Mutations in a minibinder against an HTH arsR-type domain-containing protein

The target is an HTH arsR-type domain-containing protein from Eubacteriales.

Target sequence: MYNRCEQRGKPCRLSIIKRKSRSDIICPTLTELSDLFSVLSDSTRIKILSAICISEMCVGDLSEMLDMNQTTVSHQLKILRSTGVVTARRDGKTIYYSLANMIIPEIMRFGTLYLGYY

Starting binder sequence: QSALDRFKELMEKLENGEMTAAEVLAELLREAYKAYRERRRRRGSSEEDRRERRELKRELREMLAMFAEMQEQAIEALKNAANQ

Folding the sequences together gives this model.
């Protein structure tokens, strides 16, 4: 179970999250939100993120599951890491990629509910 | 928990509005991907085992493509709403 106050070291710039007993929402800055939607504006990146939502995967797994060449997958993962959307862990010779936080699944859920509310 | 029981549980949640179709598909994908990894890990080498792995992989790819399309549509809807 996640600690509900995930930002440490400074006054939480997402101070609303620190007060989770009231109206808990994820409140990224406008700049962070703009950057996120820029990242999500690419069909190839959405496919990679969708796969990672299912399970952490290495480049080979993603290439196999998405039917994409490894160069394309590796390039997109570099972009996703640099923006903070995915994180990596090393397990021997293999690097596994996963979501850095739950903001992507929550955005996807919100958009899905918005579309299919009725 | 049996696969059939799990499927029924997910279908009930979909009908009750507790889960969206995308969320149900994501859960089915997680279970199917686990099964695929387990078959790969066991490394059955008969032609039947290889055929079964190929079929499961094909099914996973199809389900994942469907899930990714749903996610893409959700993002587009939010982008359009933000531009309103």
């Amino acid at each position: 179970m996640y600690n509900r106050c995930e930002q440490r070291g400074k006054p939480c710039r997402l101070s609303i999250i620190k007060r989770k007993s009231r109206s808990d929402i994820i409140c990224p800055t406008l700049t962070e939100l703009s950057d996120l939607f820029s990242v999500l504006s690419d069909s190839t990146r959405i496919k990679i993120l969708s796969a990672i939502c299912i399970s952490e995967m290495c480049v080979g797994d993603l290439s196999e599951m998405l039917d994409m060449n490894q160069t394309t997958v590796s390039h997109q993962l570099k972009i996703l890491r640099s923006t903070g959307v995915v994180t990596a862990r090393r397990d021997g010779k293999t690097i596994y990629y996963s979501l850095a936080n739950m903001i992507i699944p929550e955005i996807m859920r919100f958009g899905t509910l918005y579309l299919g509310y009725y | 928990q049996s696969a059939l029981d799990r499927f029924k549980e997910l279908m009930e949640k979909l009908e009750n509005g507790e889960m969206t179709a995308a969320e149900v598909l994501a859960e089915l994908l997680r279970e199917a991907y686990k099964a695929y990894r387990e078959r790969r890990r066991r490394r059955g080498s008969s032609e039947e085992d290889r055929r079964e792995r190929r079929e499961l992989k094909r099914e996973l790819r199809e389900m994942l493509a469907m899930f990714a399309e749903m996610q893409e549509q959700a993002i587009e809807a939010l982008k359009n709403a933000a531009n309103q």

All structures and outcomes described here are computed predictions, not experimental measurements.

The first mutant makes L29I and Q71N in the starting binder, where L29 in helix 2 rests on target I54 and Q71 in helix 3 on target M108. The predicted verdict is a gain in binding. Both contacts persist, N71 adds a hydrogen bond to target S50, and binder R30 adds one to the backbone of target I54. The shorter amide may suit the distance to the serine, although neither mutation is tested alone. Both are carried forward into the parent, meaning the best design so far.

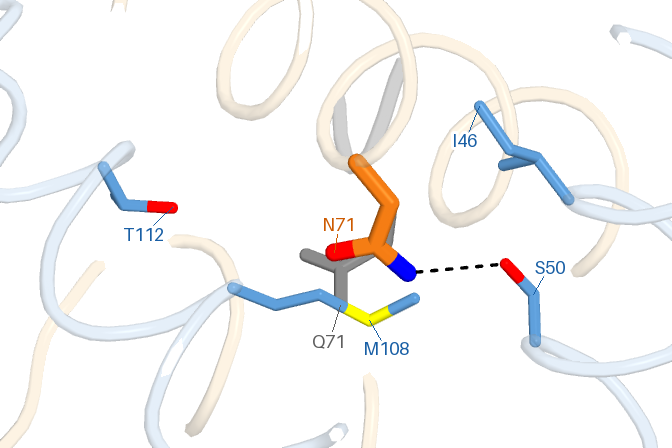
Binder Q71N near target I46, S50, M108 and T112, with the old side chain gray, the new one orange and target residues blue. In every panel, a dashed line is a polar contact in that particular model; only those that persist from model to model count as bonds in the text.

The next mutant combines R30K, R61K and A74G. Binder R30 hydrogen-bonds to the target backbone at C53 and I54, R61 bonds to the backbone of target E64 and pairs with target D67, and A74 lies against target G111. With these mutations, predicted binding is essentially unaffected. The lysines lose the backbone bonds, but K30 still meets target I54 and K61 keeps the salt bridge, while G74 makes only slight contact. Long, positive side chains may preserve enough of what the arginines provide. The parent is kept.

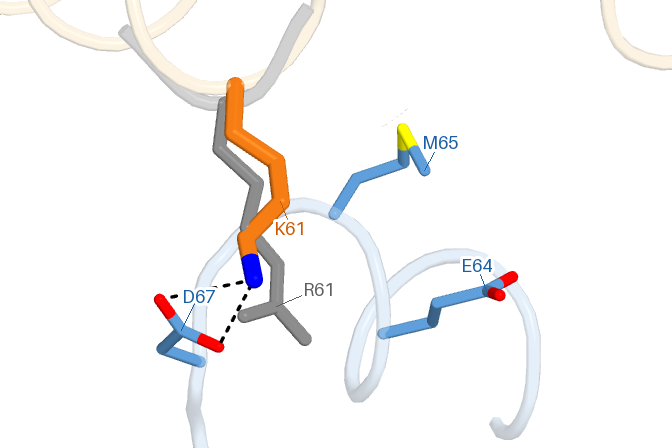
Binder R61K beside target E64, M65 and D67.

N71S, Q73N and L78A all shorten side chains in helix 3. N71 and Q73 hydrogen-bond to target S50 and Y117, respectively, while L78 sits among target F37, F110, G111 and Y114. The prediction flags a loss of affinity. Both hydrogen bonds disappear, and A78 reaches only target F110. Poorer filling of this hydrophobic patch and the missing polar contacts could each contribute.

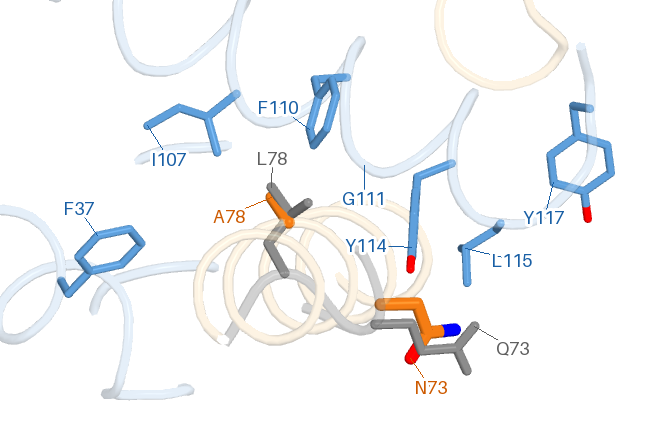
Binder L78A and Q73N with target residues including F37, F110, Y114 and Y117.

Y33F, E72R and L78Q follow. Y33 lies across target S55, M57 and M65, E72 bonds to target S43 and touches target I46, and L78 occupies the hydrophobic patch. Together they greatly undermine the modelled interaction. F33 retains its packing, but R72 only grazes target I46, and Q78 places an amide beside target F37 while bonding to the backbone of target I107. The lost serine bond and the cost of moving a polar group out of water are plausible causes.

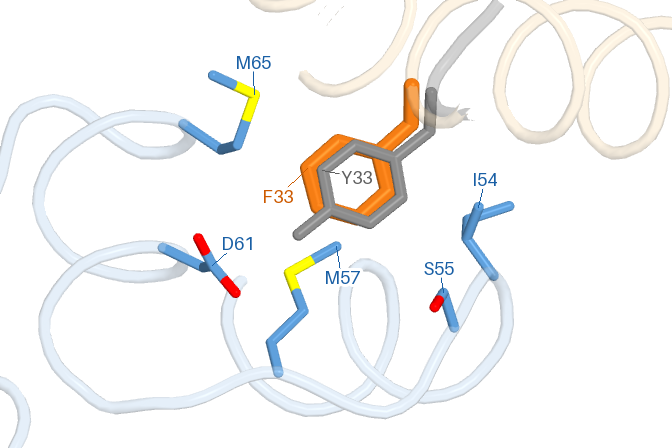
Binder Y33F near target S55, M57, D61 and M65.

A22K and E72P replace an alanine that brushes target T112 and the glutamate that contacts target S43 and I46. Checked in silico, the pair looks like a large downgrade. The binder shifts on the target, P72 has no stable contact, and K22 remains peripheral. Proline cannot donate a backbone hydrogen bond and probably distorts helix 3 within the binding surface.

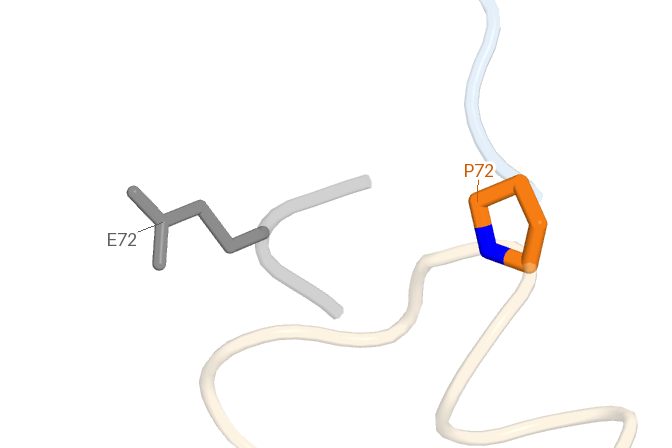
Binder E72P, with the old binder laid onto the new pose and no target residue close enough to draw.

T20S is paired with A74G. The binder loop residue T20 touches target T112 and L113, and A74 faces target G111. Engineered into the parent, these mutations roughly preserve predicted binding and are not retained. Both smaller residues make only glancing contacts, while binder A22 and I75 gain packing on target T112 and M108, respectively. Neither deleted methyl group seems essential.

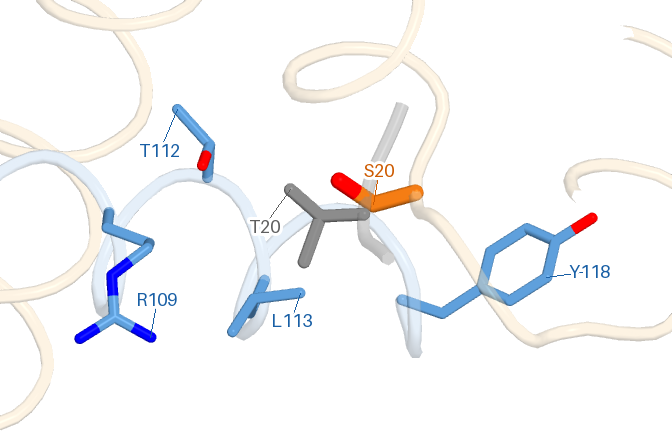
Binder T20S near target R109, T112, L113 and Y118.

T20L and A77F enlarge the same loop residue and a helix 3 alanine that rests on target Y114 and L115. The computed verdict is neutral, and the parent stands. L20 contacts target L113 and Y118, while F77 keeps the alanine's partners. These sites apparently have room for more hydrophobic bulk without a net reward for it.

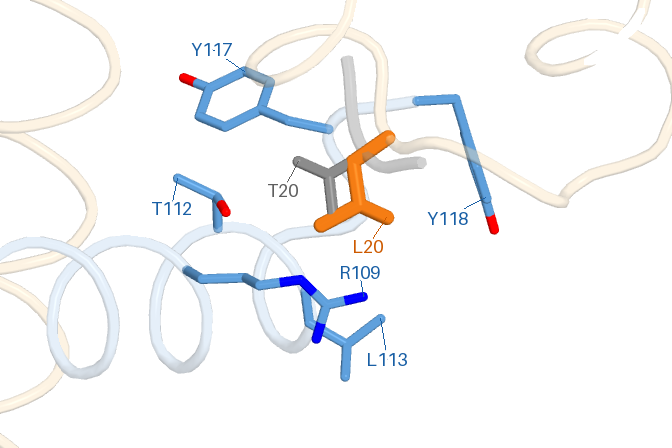
Binder T20L with target residues including T112, L113 and Y118.

A21E, A68I and Q73R come next. In the parent, A21 shares a backbone hydrogen bond with target Y118, A68 touches target K47, and Q73 bonds to target Y117. For this combination, predicted binding improves. I68 still lies against target K47 and binder F67 gains contact with target C53, but E21 and R73 lose the hydrogen bonds. Isoleucine may cover the hydrocarbon stem of the lysine more fully, though the contacts do not clearly explain the gain. All three mutations enter the new parent.

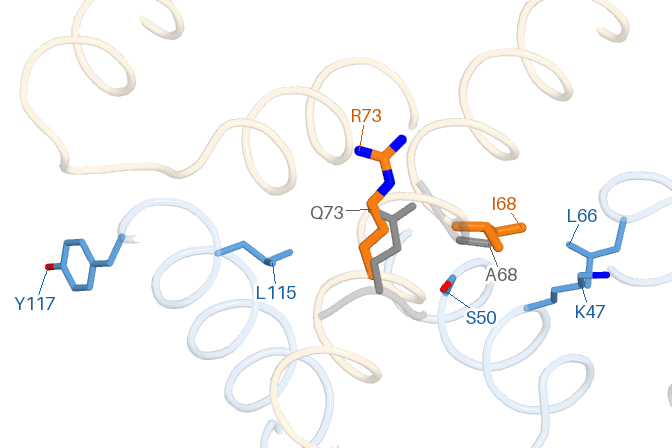
Binder A68I and Q73R near target K47, S50, L66, L115 and Y117.

On this parent, R40N, R73Y and A81I are made together. R40 forms salt bridges with target D61 and E64, R73 skims target L115, and A81 meets target Y114. The model flags an affinity loss. N40 has no lasting contact, Y73 stays marginal, and I81 keeps the same partner. The likeliest cost is the loss of a long, positive side chain opposite two target acids.

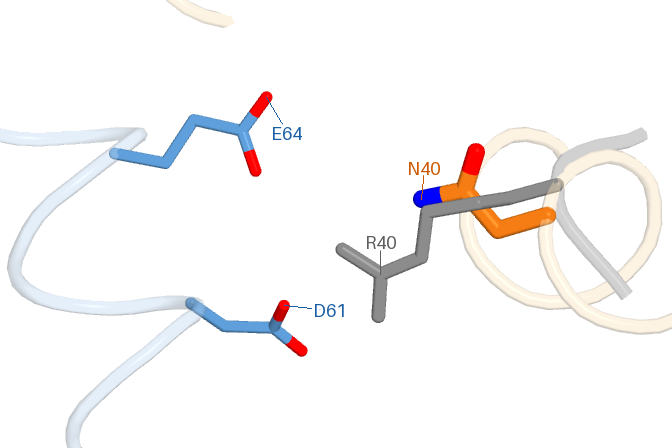
Binder R40N opposite target D61 and E64.

F67M and A77V alter two helix 3 residues. F67 covers target S50, C53 and I54, while A77 adjoins target Y114 and L115. As a result of the pair, the predicted interaction is severely weakened. M67 scarcely reaches target I54, whereas V77 keeps both partners. Because position 77 accepts phenylalanine in the earlier parent, removal of the broad ring at 67 is the more probable cause.

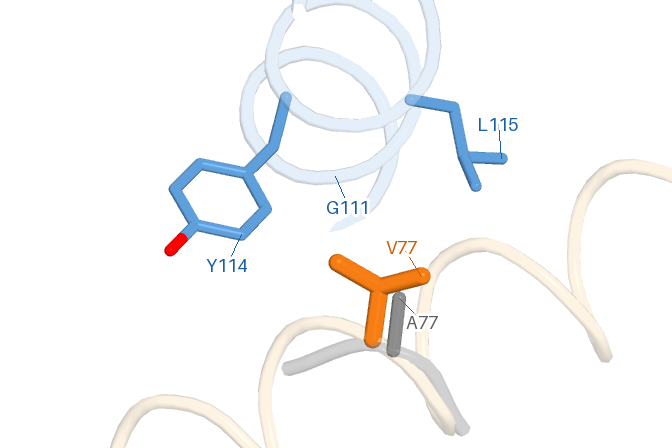
Binder A77V beside target G111, Y114 and L115.

Another mutant carries R37H, A77I and L78D. R37 lightly touches target Y96, A77 contacts target Y114 and L115, and L78 now nestles against target I107, F110 and G111. In silico, this looks like a major downgrade. H37 remains at the margin and I77 keeps its partners, but D78 sits among target F37, I107 and F110. A carboxylate in such nonpolar surroundings probably gives up water without compensation, consistent with the losses in mutants carrying alanine or glutamine here.

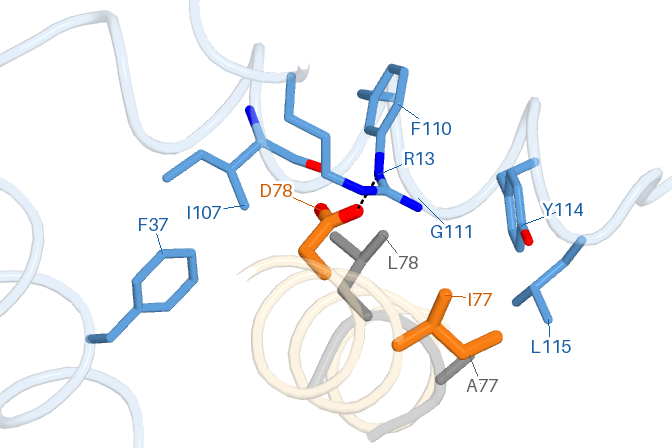
Binder L78D and A77I with target residues including F37, I107, F110, Y114 and L115.

E23D, F67I and A81V change the salt-bridge partner of target R109, the ring over target S50, C53 and I54, and the alanine beside target Y114. Introduced into the parent, they loosen predicted binding. D23 loses the salt bridge, I67 retains only target I54, and V81 keeps its contact. Aspartate may be too short despite its matching charge, and isoleucine seems unable to span the surface that phenylalanine covers.

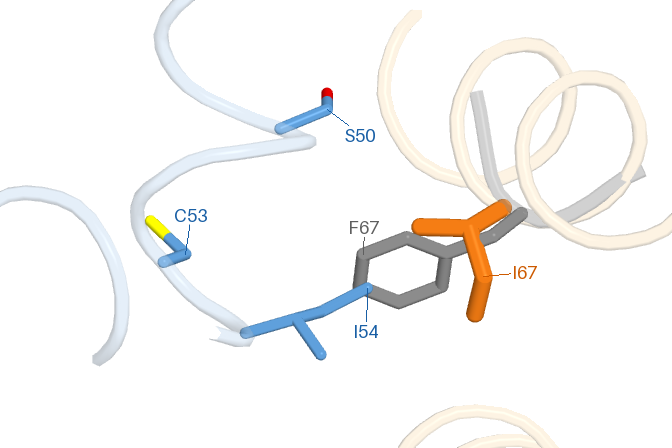
Binder F67I against target S50, C53 and I54.

E18V, R61G and I68Q are then combined. E18, in a loop, grazes target R109; R61 lies along target M65 and pairs with target D67; I68 rests on target K47. The predicted verdict is a large loss. V18 and G61 make no stable contacts, and binder K57 loses its salt bridge to target E64, although Q68 touches target K47 and S50. Unlike lysine, glycine at 61 removes both charge and packing and may destabilize the helix, but the other mutations could share the cost.

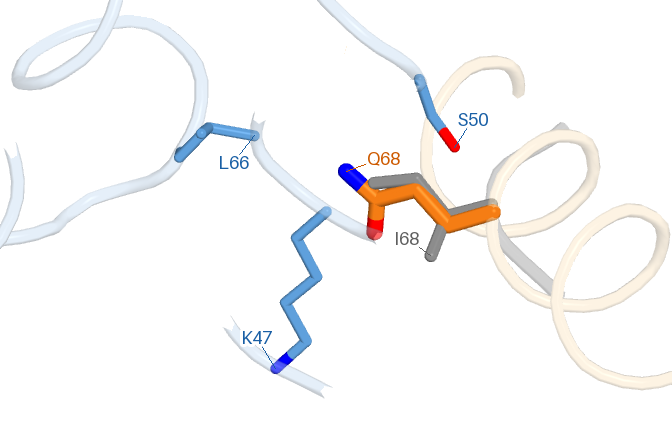
Binder I68Q near target K47, S50 and L66.

I29Q, R61A and L64V affect both contacting helices. I29 meets target I54, R61 engages target M65 and D67, and L64 fits against target A51, M65 and L66. Here predicted binding suffers greatly. The binder cannot be placed reliably, so no new contacts can be assigned. Making one hydrophobic residue polar, shortening another and deleting a salt bridge may remove too much support at once.

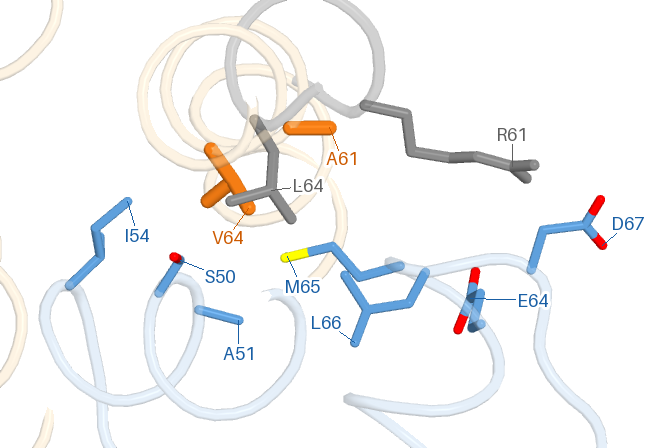
Binder L64V and R61A with target residues including A51, M65, L66 and D67.

Y33W and R37D both lie in helix 2. Y33 covers target S55, M57 and M65 and now hydrogen-bonds to target D61, while R37 only brushes target Y96. The prediction signals little change in affinity, and the parent is kept. W33 maintains the packing and bonds to target S55 instead. D37 has no steady partner, and binder R40 loses its bridge to target E64. The larger ring appears to fit, though gains and losses may cancel.

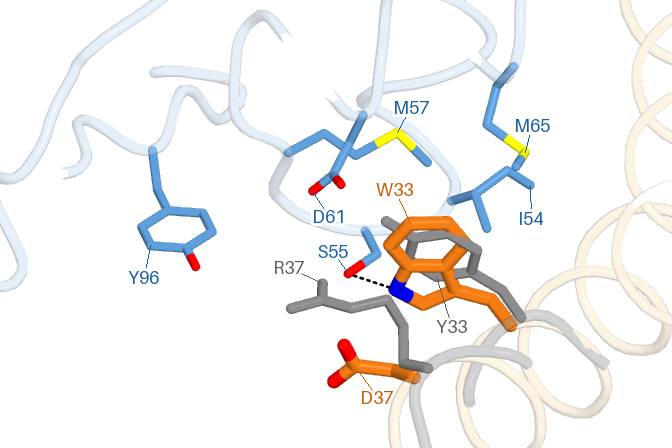
Binder Y33W and R37D near target S55, M57, D61, M65 and Y96.

R37Y, R40F and I68Y introduce aromatic rings. In the parent, R37 is near target Y96, R40 pairs with target D61 and E64, and I68 contacts target K47. Owing to these mutations, the modelled interaction is strongly undermined. Y37 bonds to target D61, F40 meets target M65, and Y68 touches target K47 and L66. However, the salt bridges from position 40 vanish, as does packing by binder T20 on target T112 and L113. The rings probably rearrange the interface without replacing its charge complementarity.

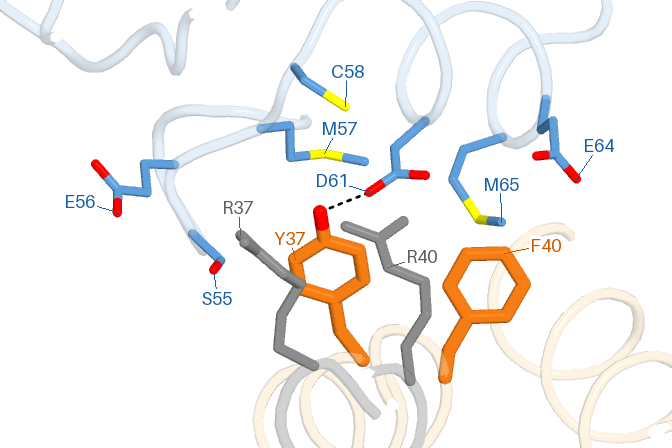
Binder R37Y and R40F near target S55, M57, D61, E64 and M65, with the old binder laid onto the new pose.

R30V and F67T replace two residues that converge on target C53 and I54, the arginine through bonds to the backbone and the phenylalanine through packing. The computed check indicates a steep drop in binding. V30 hardly reaches target I54, and T67 loses target S50 and C53. Short, β-branched side chains likely leave this surface poorly covered, and they are also less favorable in helices.

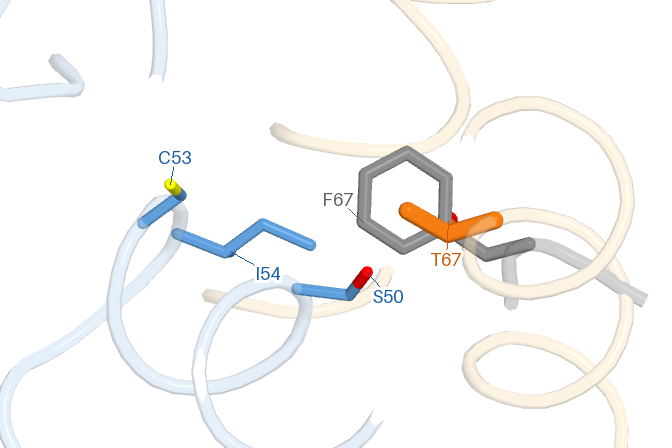
Binder F67T beside target S50, C53 and I54.

Y33H and A74V change the tyrosine that contacts target S55, M57, D61 and M65 and the alanine facing target G111. Built into the parent, they weaken predicted binding. H33 keeps only the two methionines, while V74 adds contacts with target M108 and L115. The smaller ring may cover too little, or valine may crowd a close approach between helices; this mutant cannot separate the two.

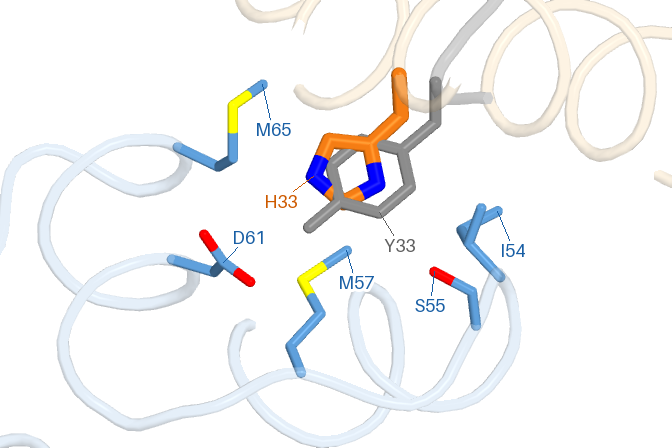
Binder Y33H near target I54, S55, M57, D61 and M65.

The best design overall is the eighth mutant, which carries A21E, L29I, A68I, Q71N and Q73R relative to the start. It is predicted to bind better than the starting binder, and its interface is modelled with confidence.

Final binder sequence: QSALDRFKELMEKLENGEMTEAEVLAELIREAYKAYRERRRRRGSSEEDRRERRELKRELREMLAMFIEMNERAIEALKNAANQ

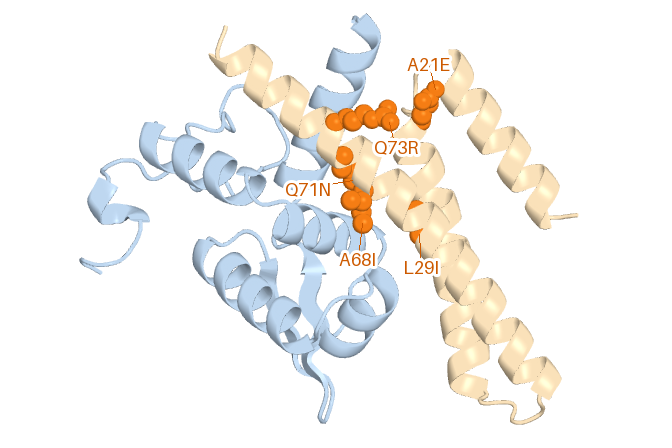
The final complex, with the target pale blue, the binder pale orange and side chains that differ from the start as orange spheres.

Because every mutant combines mutations, preferences at single positions are inferences. The predictions favor a hydrophobic face on the binder, with F67 over target S50, C53 and I54, and L78 against target I107, F110 and G111. Aliphatic residues at binder positions 29 and 64 and a large aromatic at 33, tyrosine or tryptophan, extend this face toward target M57 and M65. Around it, the predictions favor long, positive side chains at binder positions 40 and 61, opposite target D61, E64 and D67, with arginine or lysine at 30 and a glutamate at 23 to reach target R109. Binder N71 beside target S50 and I68 beside target K47 each accompany a predicted gain, while binder positions 20 and 77 appear more permissive.

The predictions disfavor smaller, nonaromatic residues at binder position 67, small, polar or charged residues at 78, proline at 72, and removal of the positive charge at 40 or 61. Binder position 74 is most safely kept small, and new contacts elsewhere do not appear to make up for lost hydrophobic anchors or charge pairs.